Nanobody design against a Dabb family protein from Pseudomonadota

Target sequence: MVSKKALTLAFAAALFAQAAQADIQHIVVVKYQANTDAGTKADIAKRFLALKDVAKRDGQPYIVSITGGRAISKEGFDQQLEQAFIVTFKNAADRDYFVGKPYRNTMDPDHLALATIVEPLLHRDVDGKVTGLFVFDFNDGAER

Starting nanobody (VHH): EVQLVESGGGLVQAGGSLRLSCVASGITVSDHIMAWYRQPPGNERDWVATIDNKHTIYADSVKGRFTVSRDNAKNTLYLQMNSLEPEDTATYYCWDYDEDIWGQGTLVTVSS

Folding the sequences together gives this model.
Amino acid sequence: MVSKKALTLAFAAALFAQAAQADIQHIVVVKYQANTDAGTKADIAKRFLALKDVAKRDGQPYIVSITGGRAISKEGFDQQLEQAFIVTFKNAADRDYFVGKPYRNTMDPDHLALATIVEPLLHRDVDGKVTGLFVFDFNDGAER
Amino acid sequence: EVQLVESGGGLVQAGGSLRLSCVASGITVSDHIMAWYRQPPGNERDWVATIDNKHTIYADSVKGRFTVSRDNAKNTLYLQMNSLEPEDTATYYCWDYDEDIWGQGTLVTVSS
């Protein structure tokens, strides 16, 4: 007969082990409205990449890395998206701080400034709904 | 349905002050990222300021002169504009970032 204490410890250990093993990859892919000039797109990319060095949490850098660039595939499967960025965080708490909602009601203020400028420029369908933003997060080494 | 209604625009002399209001319905203003934009005559819409639950951030051109605040009891966002310059002449828009909803705007004209 397995005691309730033994079952409780096994459950707690499993949760702790899972939480301790994951970097978070935060993928952002965008398409702009058709009238957005190339200089504006380049400035946004520059500012996004600079977040790695500019963004602070409790006075310290917290972003492990950011990579990004323009779409170059000719396979026909990129859904006409134009720019991609991959942001690496060491844990979910730093990702939550960066992203804000739905995890927190506040967002990293350097990211907030950029997100505010970018959001109105995103591609939209005829009903005004954003179609130019794709966000996908995963834990490194999680099931493939 | 989410609705934002700006008011408080008008004619003001350079150096003067004006407070704009944005009354929201269908949302709780304190739970949303809210922003002010402006569109000068014949120009593109420019970002002015953004507020979330913790932070208030400003464009460099208005920093130190403009202040965003909220009155949660009235579900209202404010833009206090001090030391106004003719270059601040624009239609000012309230924007709900989370809902992607704009108000209809309120005109501010700053005379020299």
């Amino acid at each position: 007969m397995v005691s309730k204490k033994a079952l409780t410890l096994a459950f707690a250990a499993a949760l702790f082990a899972q939480a301790a093993q994951a970097d978070i990859q935060h993928i952002v892919v965008v398409k702009y409205q058709a009238n957005t000039d190339a200089g504006t797109k380049a400035d946004i990319a520059k500012r996004f990449l600079a977040l790695k060095d500019v963004a602070k949490r409790d006075g310290q850098p917290y972003i492990v890395s950011i990579t990004g660039g323009r779409a170059i595939s000719k396979e026909g499967f990129d859904q006409q998206l134009e720019q991609a960025f991959i942001v690496t965080f060491k844990n979910a708490a730093d990702r939550d701080y960066f992203v804000g909602k739905p995890y927190r009601n506040t967002m990293d203020p350097d990211h907030l400034a950029l997100a505010t400028i970018v959001e109105p420029l995103l591609h939209r369908d005829v009903d005004g709904k954003v179609t130019g933003l794709f966000v996908f997060d995963f834990n490194d080494g999680a099931e493939r | 349905e989410v609705q934002l209604v700006e008011s408080g625009g008008g004619l003001v002399q350079a150096g003067g002050s004006l407070r704009l209001s944005c009354v929201a319905s269908g949302i709780t203003v304190s739970d949303h990222i809210m922003a002010w934009y402006r569109q000068p005559p014949g120009n593109e819409r420019d970002w002015v300021a953004t507020i979330d639950n913790k932070h208030t951030i400003y464009a460099d051109s208005v920093k130190g002169r403009f202040t965003v605040s909220r009155d949660n009891a009235k579900n209202t966002l404010y833009l206090q504009m001090n030391s106004l310059e003719p270059e601040d002449t624009a239609t000012y828009y309230c924007w709900d970032y989370d809902e992607d909803i704009w108000g209809q705007g309120t005109l501010v004209t700053v005379s020299s």

The site was a helical stretch of the target, including L112, T116 and P120, with neighboring loop residues such as N105 and R124. Numbering runs sequentially along each chain, not by an antibody scheme. All structures here were modeled, so every effect on binding is a prediction rather than a measurement. Each step altered the incumbent, the best design so far, and was compared with it.

Step 1 made the CDR3 replacement D100→N. The aspartate formed a salt bridge with target R124 but also lay near the negative charge of target E119. Predicted affinity rose, and the variant became the incumbent. N100 still packed against R124, so relief of the repulsion was probably worth more than the salt bridge.

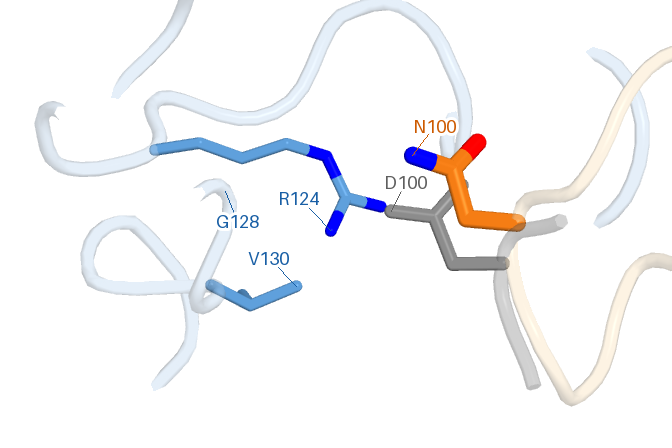
Binder D100→N near target R124, with the old side chain in gray, the new one in orange and target residues in blue. Throughout, dashed lines are the polar contacts of just the one model drawn; only those that persist from model to model count as bonds in the text.

Step 2 combined D31→T in CDR1, where the backbone hydrogen-bonded to target K101, with N100→D, reversing the change beside target R124. The pair ranked far worse and was dropped. T31 kept the backbone bond, while D100 regained both its salt bridge and its unfavorable proximity to target E119. Binder D52 and H55 lost hydrogen bonds to target T106. The renewed repulsion probably explained only part of so large a fall.

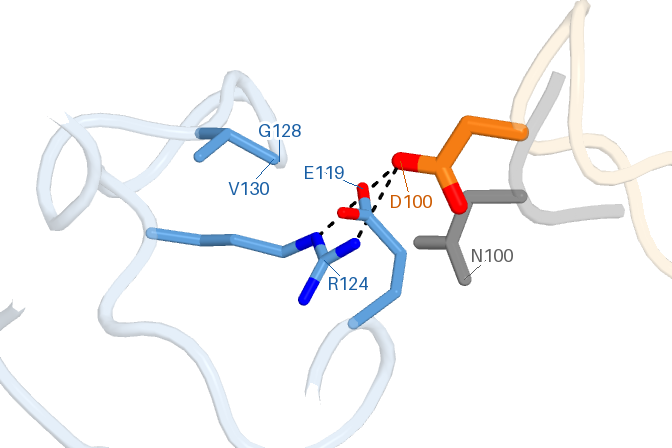
Binder N100→D with target E119 and R124.

Step 3 tried K54→S in CDR2 and D98→E in CDR3. The lysine rested on target T106, and the aspartate paired with target K101. The variant was inferior by the score and was not kept. Both contacts survived, but binder D52 lost its hydrogen bonds to target T106 and the M107 backbone. A shift of CDR2 may have been responsible, though neither replacement was tested alone.

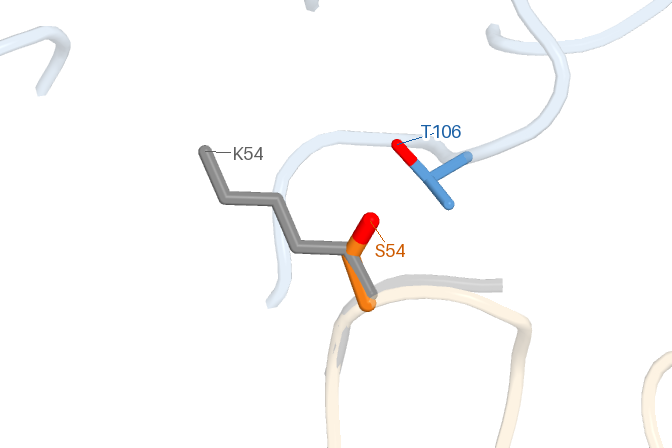
Binder K54→S beside target T106.

Step 4 introduced T50→A and D52→N in CDR2. T50 packed against target L112 and T116 and hydrogen-bonded to the latter; D52 touched target T106 and L112 and bonded to T106 and the M107 backbone. This design ranked better, and both replacements were carried forward. A50 kept the packing without the hydrogen bond, and N52 bonded to the backbones of target N105 and M107. Binder I33 and W47 gained contacts with target R104 and A113, respectively, while binder H55 lost its hydrogen bonds. An amide can donate to backbone carbonyls as a carboxylate cannot, which may have helped, but the credit belonged to the pair.

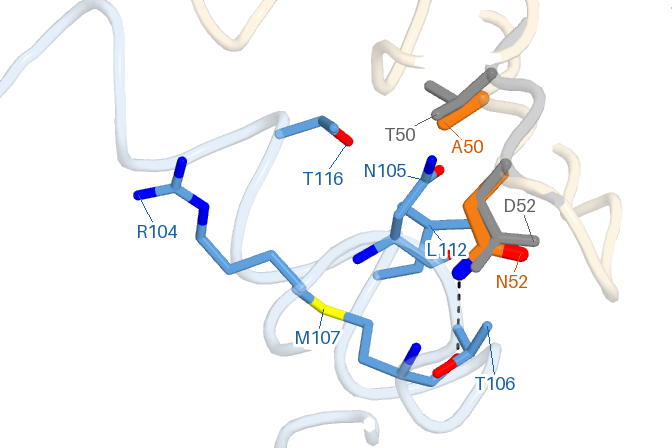
Binder T50→A and D52→N with target N105, M107, L112 and T116.

Step 5 paired T56→L in CDR2 with Y97→F in CDR3. The threonine only grazed target P109, whereas the tyrosine lay against target R104, A115, T116 and E119. Predicted affinity fell sharply, and the incumbent stayed. L56 found no stable contact, and F97 kept the tyrosine's neighbors. Binder N52 lost its bond to the target M107 backbone, and both it and A50 lost some packing, suggesting a less well seated CDR2.

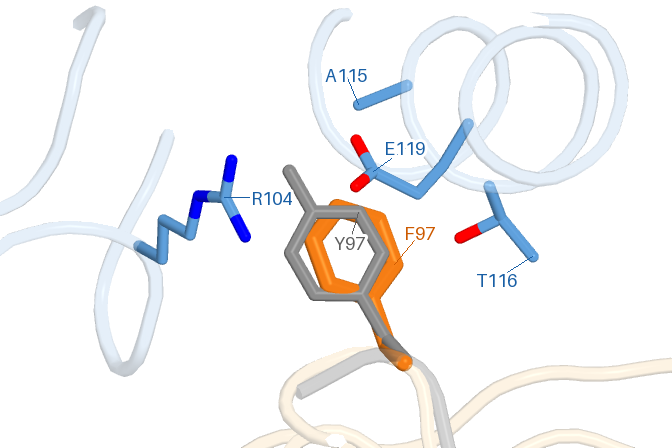
Binder Y97→F among target R104, A115, T116 and E119.

Step 6 made I33→V in CDR1 together with N100→H. The isoleucine packed against target R104, N105 and L112, and the asparagine against target R124. The variant ranked far worse and was set aside. It could not be placed reliably on the target, so there were no contacts to interpret. Shortening the isoleucine may have left a gap, or the histidine may have fitted poorly.

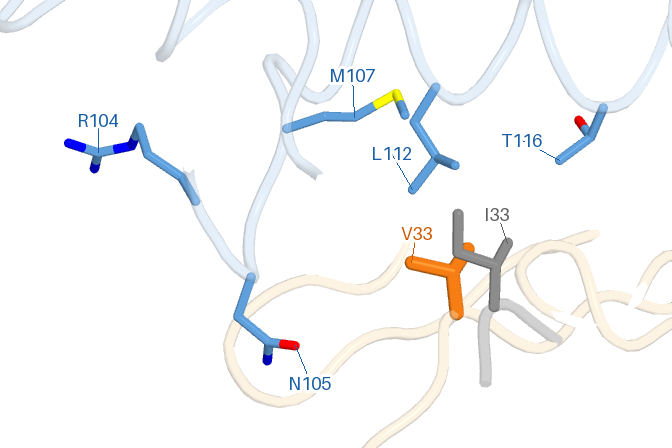
Binder I33→V with target R104, N105 and L112.

In step 7, I51→P changed a CDR2 residue that just brushed target L112, and D98→V changed one that now formed a salt bridge with target R104. The result was far inferior by the score and was discarded. The binding mode became uncertain. Proline could have distorted the strand leading into CDR2, and valine could not pair with arginine, so either might have contributed.

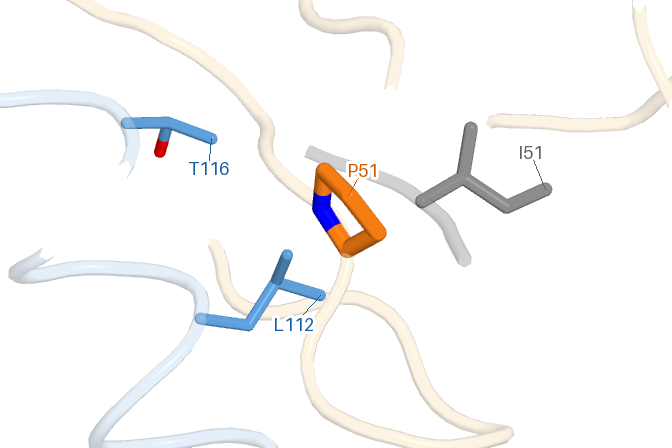
Binder I51→P overlaid on the incumbent's pose, with target L112 and T116.

Step 8 tested I33→D and N100→Y, at the positions touching target R104, N105 and L112 and target R124, respectively. Predicted affinity decreased greatly, and neither was retained. No dependable pose emerged. A charge against leucine would plausibly be costly, but the bulky tyrosine could also have been at fault.

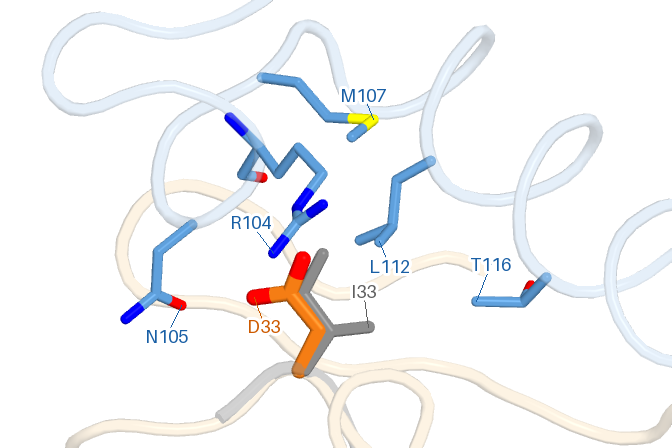
Binder I33→D overlaid on the incumbent's pose, with target R104, N105 and L112.

Step 9 took Y97→F alone, removing only the hydroxyl from the ring beside target R104, A115, T116 and E119. It ranked worse, leaving the incumbent in place. The ring kept those contacts, but binder A50 lost its packing on target L112, and binder N52 its packing on target T106. A wholly nonpolar side chain probably suited the charged surroundings less well. The milder loss than in step 5 suggested that T56→L had added a cost there.

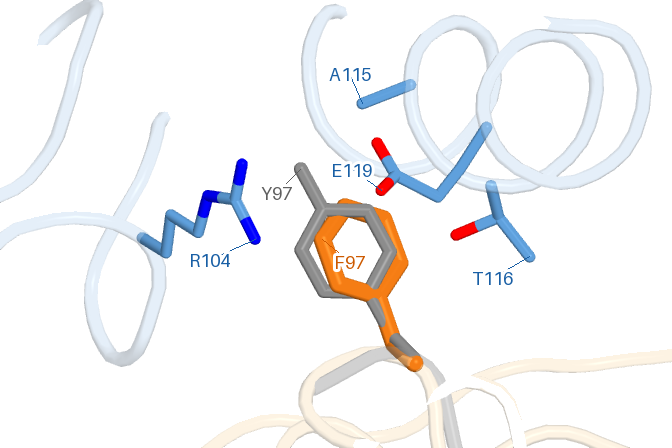
Binder Y97→F with target R104, A115, T116 and E119.

Step 10 combined N53→S in CDR2 with Y97→S. The asparagine packed against target N105 and bonded to it through the backbone, while the tyrosine lay against target R104, A115, T116 and E119. Predicted affinity increased, making this the new incumbent. S53 retained the packing and the backbone-to-backbone bond. S97 exchanged ring packing for hydrogen bonds to target R104 and E119. A small hydroxyl group that can both donate and accept seemed well matched to these opposite charges, although its effect was not separated from that of S53.

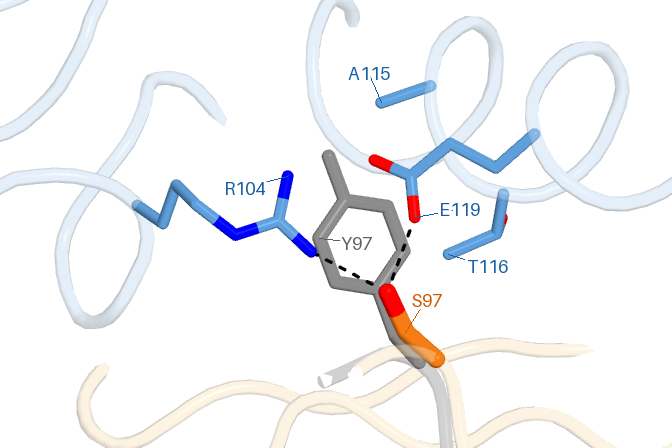
Binder Y97→S with target R104, A115, T116 and E119.

Step 11 enlarged a CDR1 residue that lightly touched target T116, with A35→V. The design was much inferior by the score and was not adopted. V35 packed against T116, as did binder Y37, but binder W47 lost its hydrogen bond to that threonine, and binder A50 lost contact with it and with target L112. The added bulk probably pushed the helix away from its other partners.

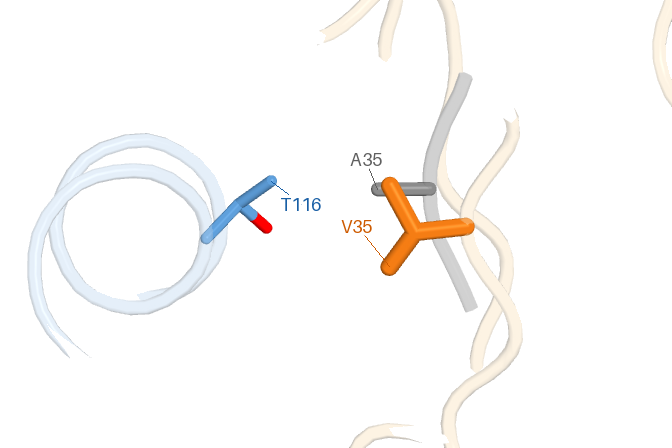
Binder A35→V beside target T116.

Step 12 made S53→Y and K54→T. Both old residues bonded backbone to backbone with target N105, with the serine packing on N105 and the lysine on target T106. The variant ranked far worse and was dropped. Its placement was unreliable. A large ring or a branched side chain may have disturbed this close approach of the two backbones.

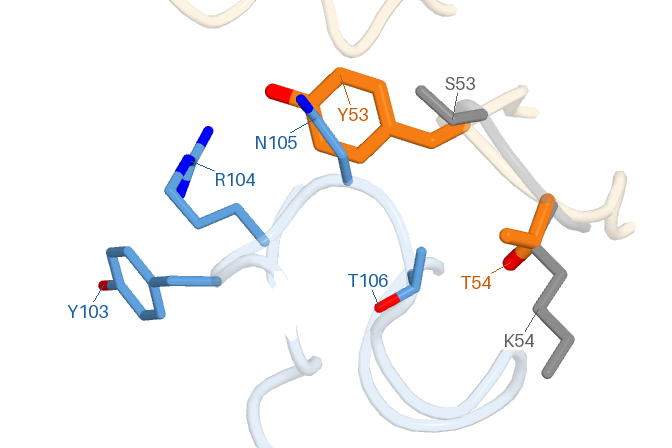
Binder S53→Y and K54→T overlaid on the incumbent's pose, with target R104, N105 and T106.

Step 13 tried D31→N, at a position then making only marginal contact with target N105. Predicted affinity fell steeply, so the aspartate stayed. N31 had no persistent contact, and two interactions with target R104 disappeared: the backbone bond from binder N52 and the salt bridge from binder D98. The residue's own contacts did not explain the loss, though its charge may have helped indirectly near the arginine.

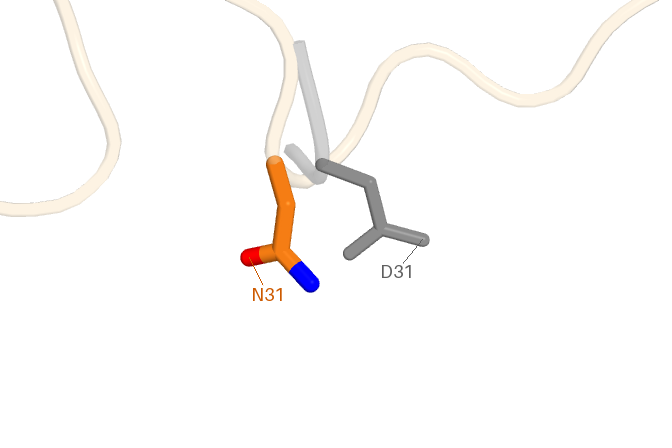
Binder D31→N with the old binder overlaid on the new pose and no target residue near enough to draw.

Step 14 joined N52→V with K54→R. The asparagine bonded to the backbones of target R104, N105 and M107, and the lysine contacted target N105 and T106. By the score the pair was far inferior, and the incumbent remained. No trustworthy pose was obtained. Valine cannot make side-chain hydrogen bonds, which offered a likely cause, but the arginine's share was unknown.

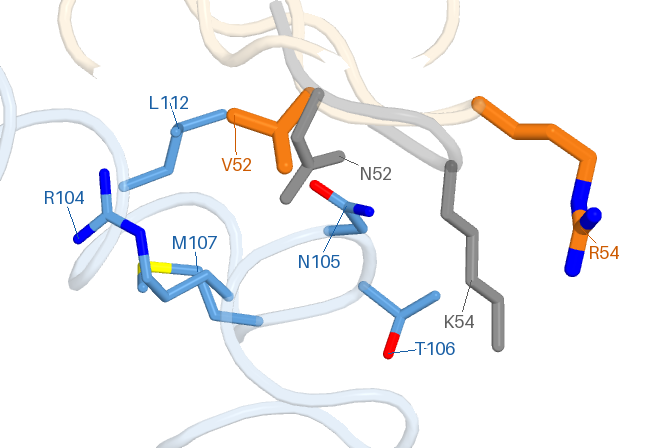
Binder N52→V and K54→R overlaid on the incumbent's pose, with target R104 through M107 and L112.

Step 15 made S53→R, where the serine packed against target N105 and shared a backbone bond with it. Predicted affinity decreased markedly, and the replacement was rejected. R53 held no lasting contact, and binder N52 lost its bonds to the backbones of target R104 and N105. A long, positive side chain probably fitted poorly against this arginine-bearing loop.

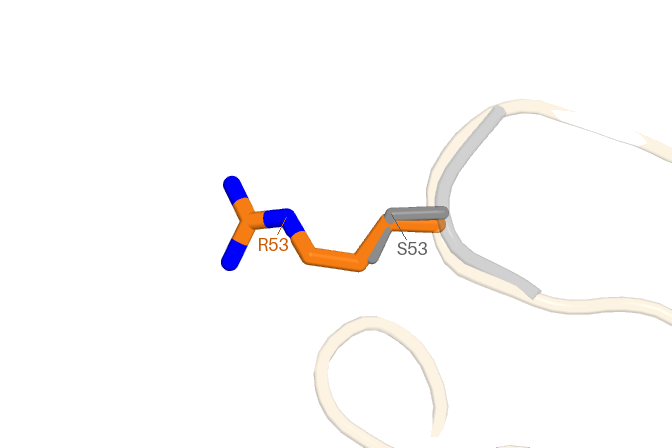
Binder S53→R with the old binder overlaid on the new pose and no target residue within drawing range.

Step 16 tested W95→M in CDR3, where the tryptophan packed against target T116, E119 and P120. It ranked far worse and was not kept. The model gave no convincing pose, suggesting that a flexible methionine could not stand in for the broad, rigid ring.

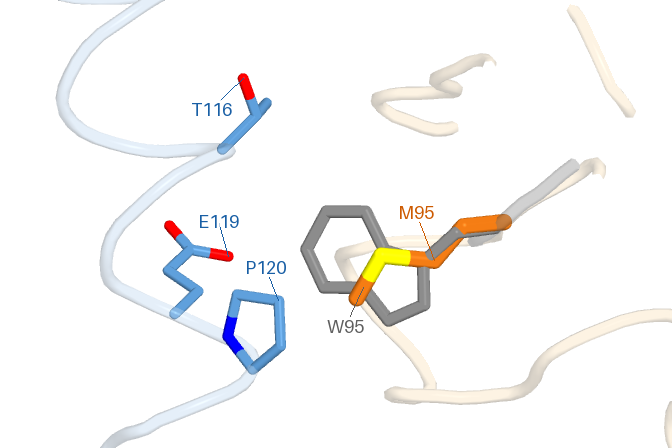
Binder W95→M overlaid on the incumbent's pose, with target T116, E119 and P120.

The best design overall came from step 10 and carried T50→A, D52→N, N53→S, Y97→S and D100→N. It ranked far better than the start, and its interface was predicted with confidence.

Final sequence: EVQLVESGGGLVQAGGSLRLSCVASGITVSDHIMAWYRQPPGNERDWVAAINSKHTIYADSVKGRFTVSRDNAKNTLYLQMNSLEPEDTATYYCWDSDENIWGQGTLVTVSS

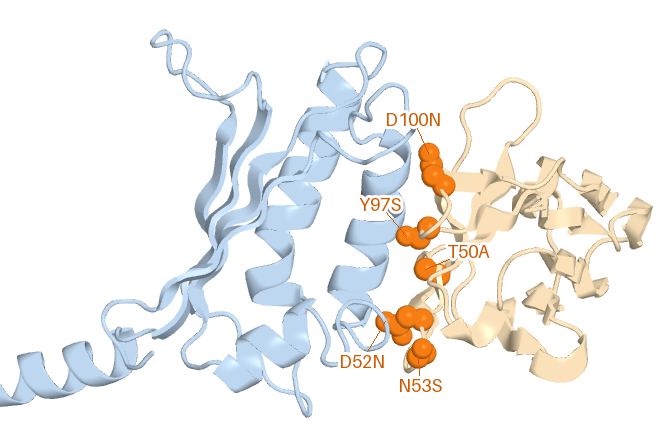
The final complex, with the target in pale blue, the binder in pale orange and side chains that differ from the start as orange spheres.

The predictions favored close packing along the target helix from L112 to P120, supplied by binder I33, W47, I57 and W95, with small residues at binder 35 and 50 and a hydrogen bond from binder Y37 to the target T116 backbone. Against the target loop from R104 to M107, they favored an amide at binder 52 to bond with the backbone and a compact polar residue at 53. The charged patch of target R104, E119 and R124 was best served by a small hydroxyl side chain at binder 97, aspartate at 98 and a neutral amide at 100. Several of these preferences rested on paired replacements or on contacts alone. The single replacements argued against extra bulk at binder 35, arginine at 53, phenylalanine at 97, a negative charge at 100, and giving up W95 or D31, even though D31 scarcely touched the target.